The target is a DUF447 domain-containing protein from Planctomycetota.

Target sequence: MILEAIVTTNQEDGSPNVSPMGPEVCDSGNWSEFVLKPYTSSKTYMNLKRDGKGVLHISDDVMLLACSAINLWAEEPSFVKIPEVDGHVLENVCQWFEFEVMSLDDSQERTRIECQVTQQGKFREFFGFNRAKHAVLEAAILATRTKFIPSSEILGQIKHLKLVVEKTAGEQETRAFELLEQFIAAQLGGCC

Starting binder: HRPLTKYERIALAVARAEAAGSSPEVVRDLKKMLERNVGAPDDDPNANVNEDADEYWGYNYYLR

All structures and binding outcomes here come from computation rather than experiment.

## Mutant 1

Introducing A to L at position 13, D to N at 29 and N to D at 46 sharply lowers the binder's predicted affinity. No reliable pose emerges. Neutralizing D29 in helix 2 forfeits a salt bridge to target R175, though the other mutations may contribute.

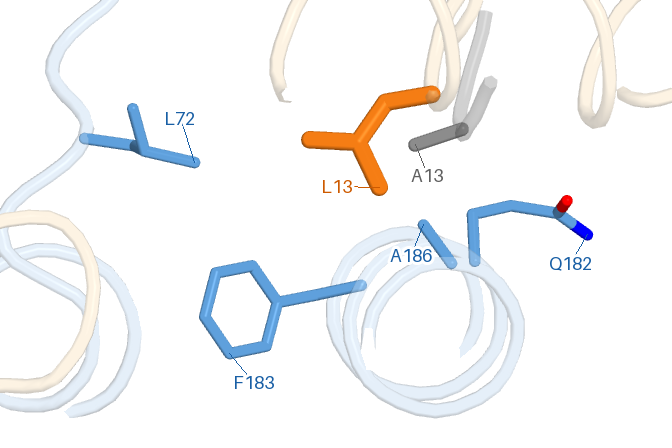
A to L at position 13 near target L72, Q182, F183 and A186, with the old side chain gray, the new orange and target residues blue. Throughout, dashed lines are the polar contacts of just the one model drawn; the text goes by what most predictions agree on, which may be fewer bonds.

## Mutant 2

A to N at position 17 with V to W at 26 is expected to weaken the complex greatly. Binder V26, in helix 2, rests against target R175, E178 and L179. Tryptophan may be too bulky there, but its placement is uncertain.

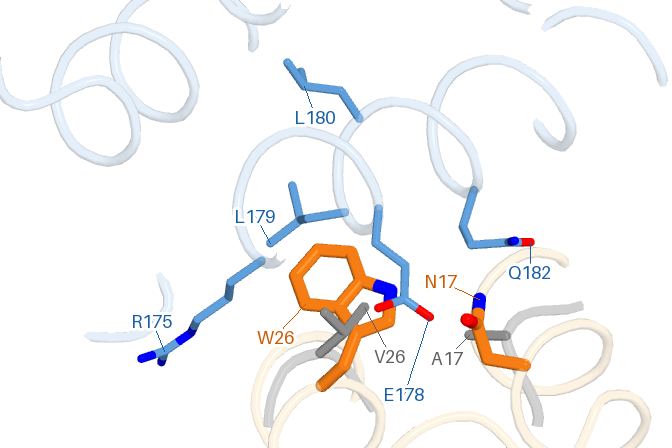
V to W at position 26 and A to N at 17, overlaid on the earlier pose near target R175, E178, L179 and Q182.

## Mutant 3

The mutant with M to Y at position 33, D to L at 52 and D to F at 54 is a much weaker predicted binder than the working design. It finds no dependable pose. In helix 3, binder D52 hydrogen-bonds to target N17, S19 and T44, which a leucine side chain cannot do.

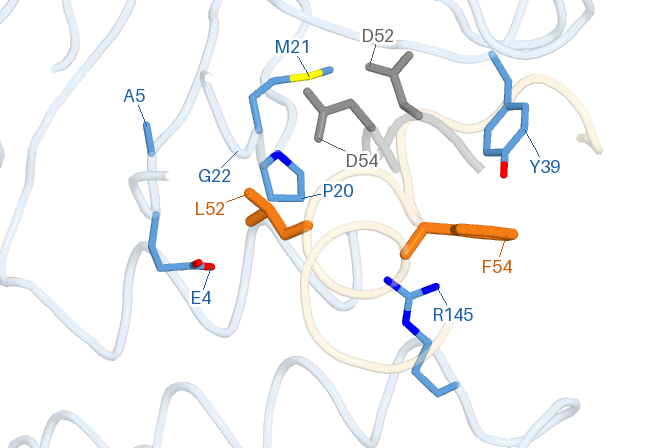
D to L at position 52 and D to F at 54, overlaid on the earlier pose near target P20, M21 and G22.

## Mutant 4

Introducing A to G at position 13, E to K at 55 and G to Y at 58 lowers predicted affinity. In helix 3, binder E55 forms a salt bridge with target R110, and binder G58's backbone bonds to target E4. Neither replacement keeps a stable contact, and the binder shifts.

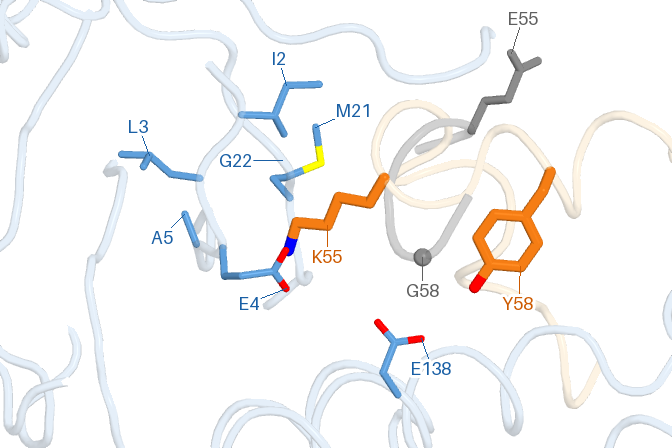
E to K at position 55 and G to Y at 58 near target I2, E4 and M21, with the old binder overlaid on the new pose.

## Mutant 5

K to E at position 6, A to L at 13 and E to D at 25 are expected to weaken the complex greatly. The pose becomes unreliable. Binder A13, in helix 1, grazes target Q182, F183 and A186. Both mutants with leucine here fare badly, suggesting crowding, but neither isolates it.

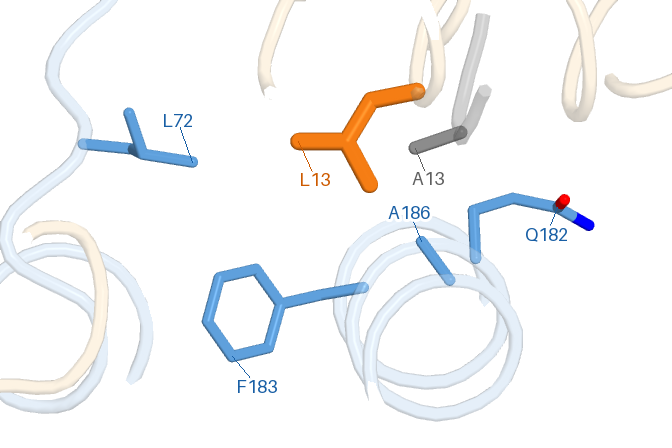
A to L at position 13 beside target L72, Q182, F183 and A186.

## Mutant 6

The mutant with D to L at position 54, E to K at 55 and Y to S at 59 is a stronger predicted binder and becomes the working design. Helix 3 changes partners. Position 54 leaves target M21, K37 and P38 for F148, a suitably hydrophobic neighbor for leucine. Binder K55 gives up the salt bridge to target R110 but hydrogen-bonds to S41, while binder S59 bonds to target Y39, where tyrosine had no lasting contact. K55 also appears in mutant 4, so its value may depend on context.

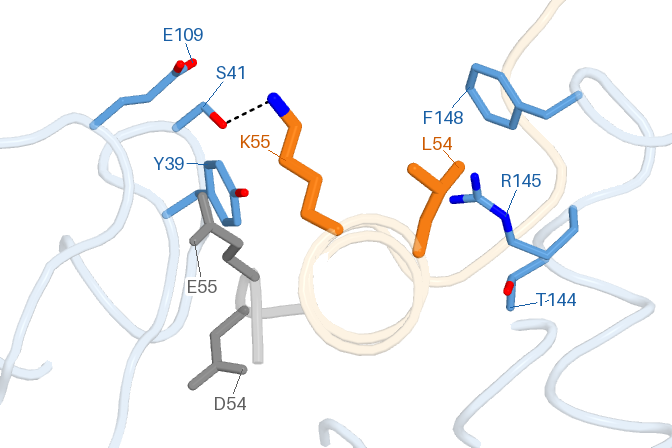
D to L at position 54 and E to K at 55 near target Y39, S41 and F148, with the old binder overlaid on the new pose.

## Mutant 7

Introducing M to L at position 33, E to L at 51 and N to D at 60 sharply lowers predicted affinity. No convincing pose remains. Binder M33, in helix 2, nestles against target L72, W73, A74 and L179, where branched leucine may fit less well. Binder N60's hydrogen bond to target R110 is also at stake.

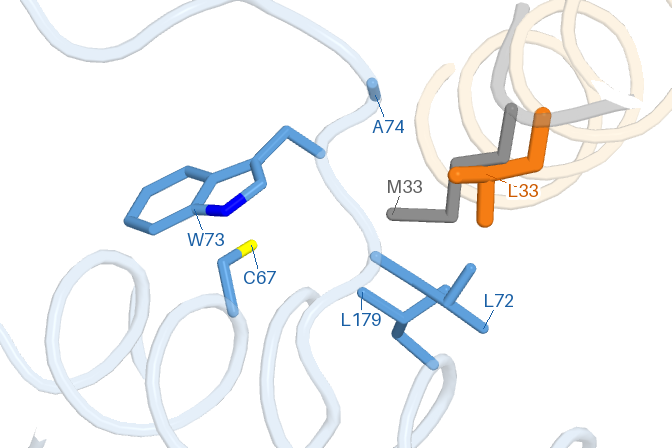
M to L at position 33 near target L72, W73, A74 and L179.

## Mutant 8

A to T at position 17 with M to Q at 33 is expected to weaken the complex greatly. The new contacts are uncertain. Glutamine would put a polar amide into methionine's largely hydrophobic site, and threonine would add bulk where helix 1 meets target Q182.

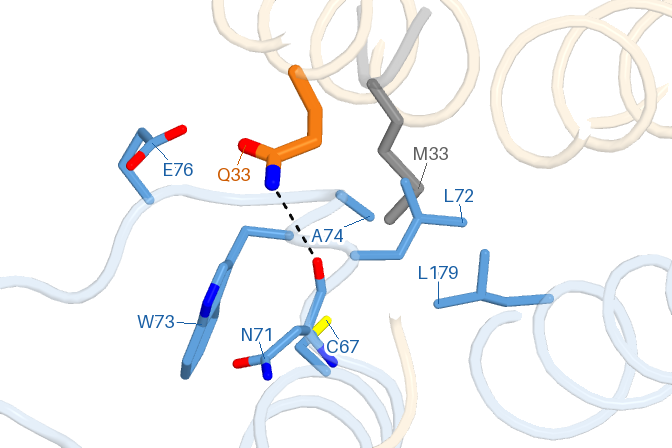
M to Q at position 33 near target L72, W73, A74 and L179.

## Mutant 9

The mutant with M to F at position 33, N to D at 48 and E to P at 51 is a much weaker predicted binder than the working design. Binder F33 keeps methionine's partners and adds target I70. However, loop position 48 loses target F183, and binder N50 loses its bond to target S19. Proline may distort the start of helix 3.

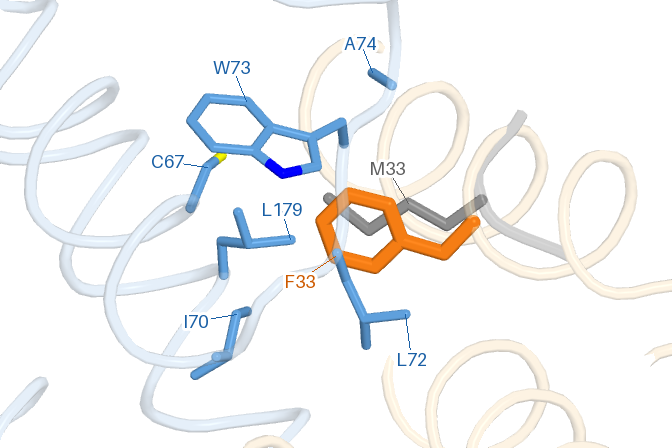
M to F at position 33 near target I70, L72, W73 and L179.

## Mutant 10

Introducing D to S at position 52 and S to Y at 59 lowers predicted affinity. The binder shifts, and both helix 3 positions lose hydrogen bonds: 52 to target S19, S42 and T44, and 59 to target Y39. Serine may be too short to replace aspartate in that network.

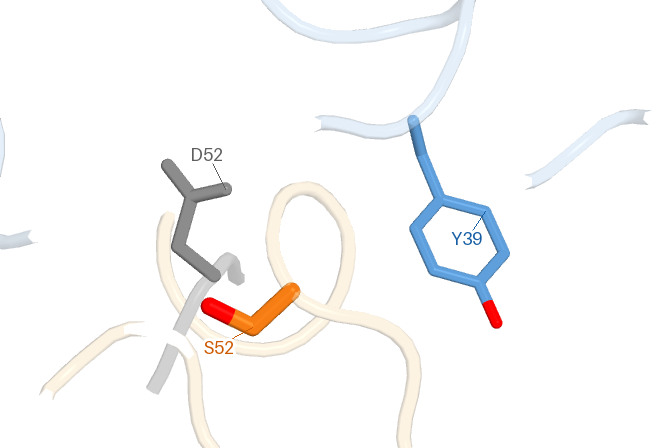
D to S at position 52 with target Y39, the old binder overlaid on the new pose.

## Mutant 11

P to E at position 45 with N to T at 60 is expected to strengthen the complex, and both join the working design. Binder E45 gives a previously unengaged loop position a salt bridge to target K147, while binder T60 loses asparagine's hydrogen bond to target R110. The charge pair plausibly helps, as may a new bond from binder Y56 to target E4.

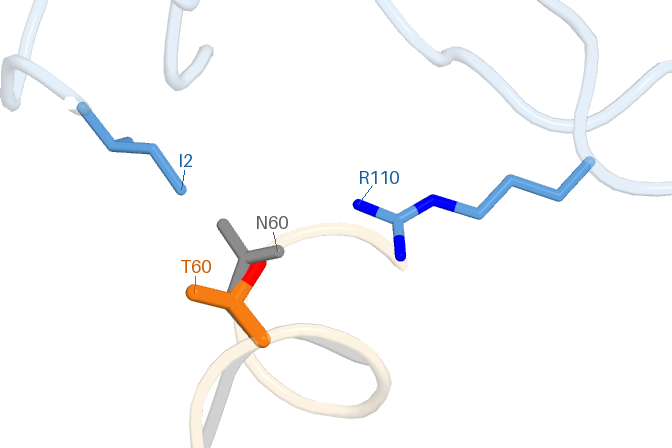
N to T at position 60 near target I2 and R110.

## Mutant 12

The mutant with V to D at position 26, R to K at 36 and N to Y at 50 is a much weaker predicted binder than the working design. It has no trustworthy pose. The binder's loop residue N50 hydrogen-bonds to target S19 and the backbone of V18 and S68, an arrangement tyrosine probably cannot reproduce. Aspartate at 26 would also put negative charge near target E178.

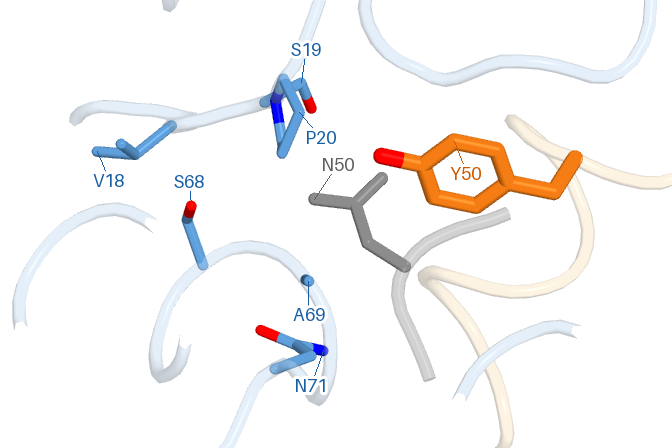
N to Y at position 50, overlaid on the earlier pose near target V18, S19, S68 and A69.

## Mutant 13

Introducing V to Y at position 26, G to Y at 58 and R to Q at 64 sharply lowers predicted affinity. The binder cannot be placed reliably. As in mutant 2, an aromatic ring at 26 may crowd target R175 and E178, although both other mutations alter positions near target R145.

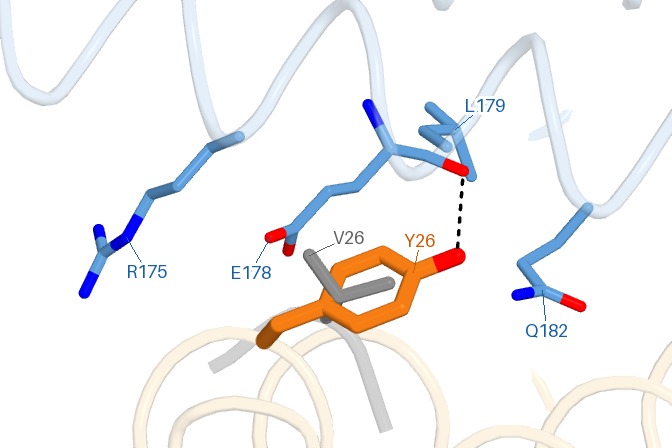
V to Y at position 26 near target R175, E178, L179 and Q182.

## Mutant 14

L to A at position 12, D to I at 29 and M to F at 33 are expected to strengthen the complex, and all enter the working design. Binder I29 trades the salt bridge with target R175 for packing against L72, A74 and L179. Binder F33 keeps target L72 and reaches F183 and A186, while position 12 lets go of A186. Helix 2 seems to cover this hydrophobic surface better, though mutant 9 shows that F33 does not guarantee a gain.

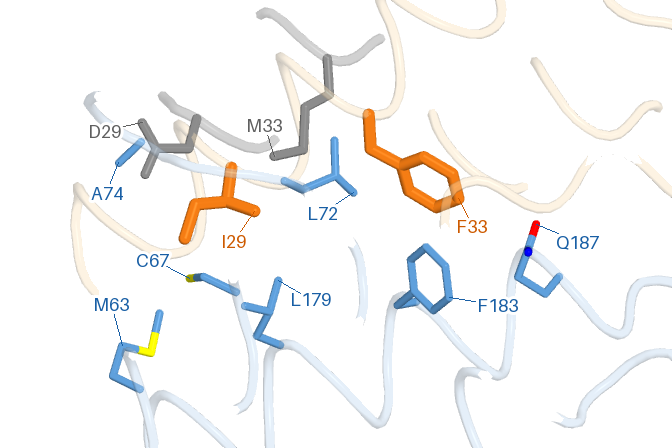
M to F at position 33 and D to I at 29 near target L72, A74, L179 and F183, with the old binder overlaid on the new pose.

## Mutant 15

The mutant with A to G at position 13, N to S at 48 and A to L at 53 is a much weaker predicted binder than the working design. The pose shifts: position 48 loses target F183, and position 53, in helix 3, moves from target P20 to F148. Leucine may not fit alanine's space.

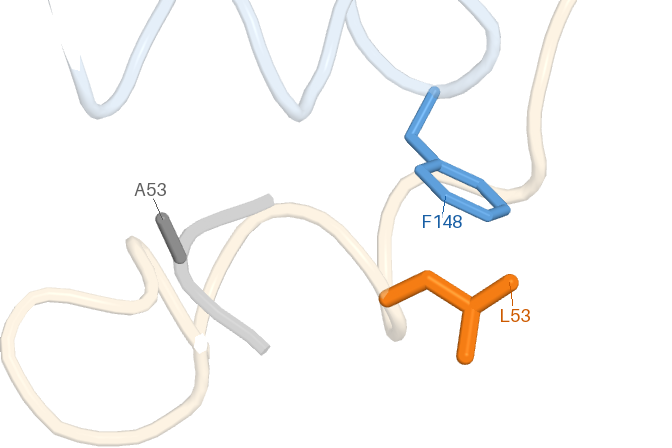
A to L at position 53 near target F148, with the old binder overlaid on the new pose.

## Mutant 16

Introducing R to S at position 9, A to R at 17 and F to I at 33 sharply lowers predicted affinity. In helix 1, binder R17 gains a salt bridge to target E178, but binder S9 loses arginine's bond to the backbone of target A186. Binder I33 retains target L72 and F183 without reaching A186. Those losses may outweigh the new charge pair.

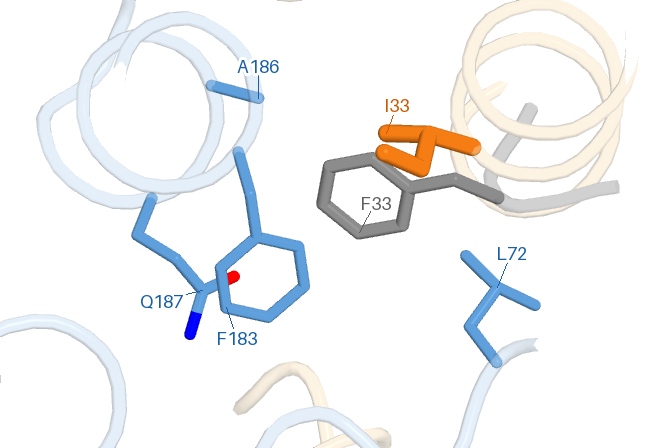
F to I at position 33 near target L72, F183, A186 and Q187.

## What the predictions favor

The best design is mutant 14, which also carries the mutations of mutants 6 and 11 and is predicted to bind far better than the start.

Final binder: HRPLTKYERIAAAVARAEAAGSSPEVVRILKKFLERNVGAPDDDENANVNEDALKYWGSTYYLR

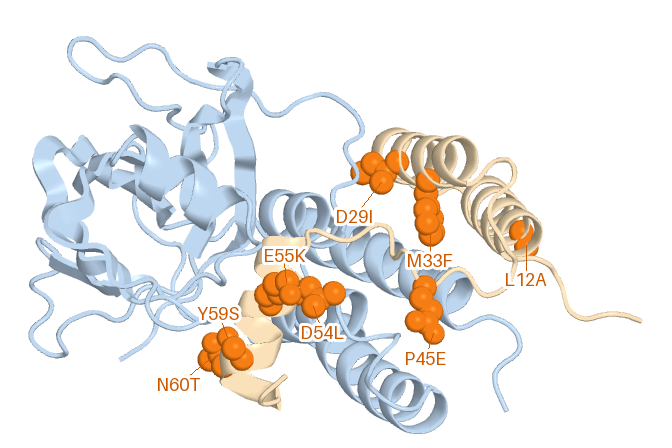
The final complex, with the target pale blue, the binder pale orange and mutated side chains as orange spheres.

Because every mutant combines mutations, preferences at single positions are inferences. On binder helix 2, the predictions favor compact V26 and hydrophobic I29 and F33 against the target surface around L72, L179 and F183. They favor keeping binder N50 and D52 as short hydrogen-bonding groups around target S19, and binder R9 reaching target A186.

Along helix 3, the favored pattern is small A53 against target P20, hydrophobic L54 against target F148, and small, polar S59 beside target Y39 and R110. The binder's aromatic Y56 and W57 also pack around target P20, though neither is varied.

The predictions argue against aromatic or acidic residues at binder position 26, polar ones at 33, extra bulk at 13, 17 or 53, and sacrificing the hydrogen bonds at 50 and 52.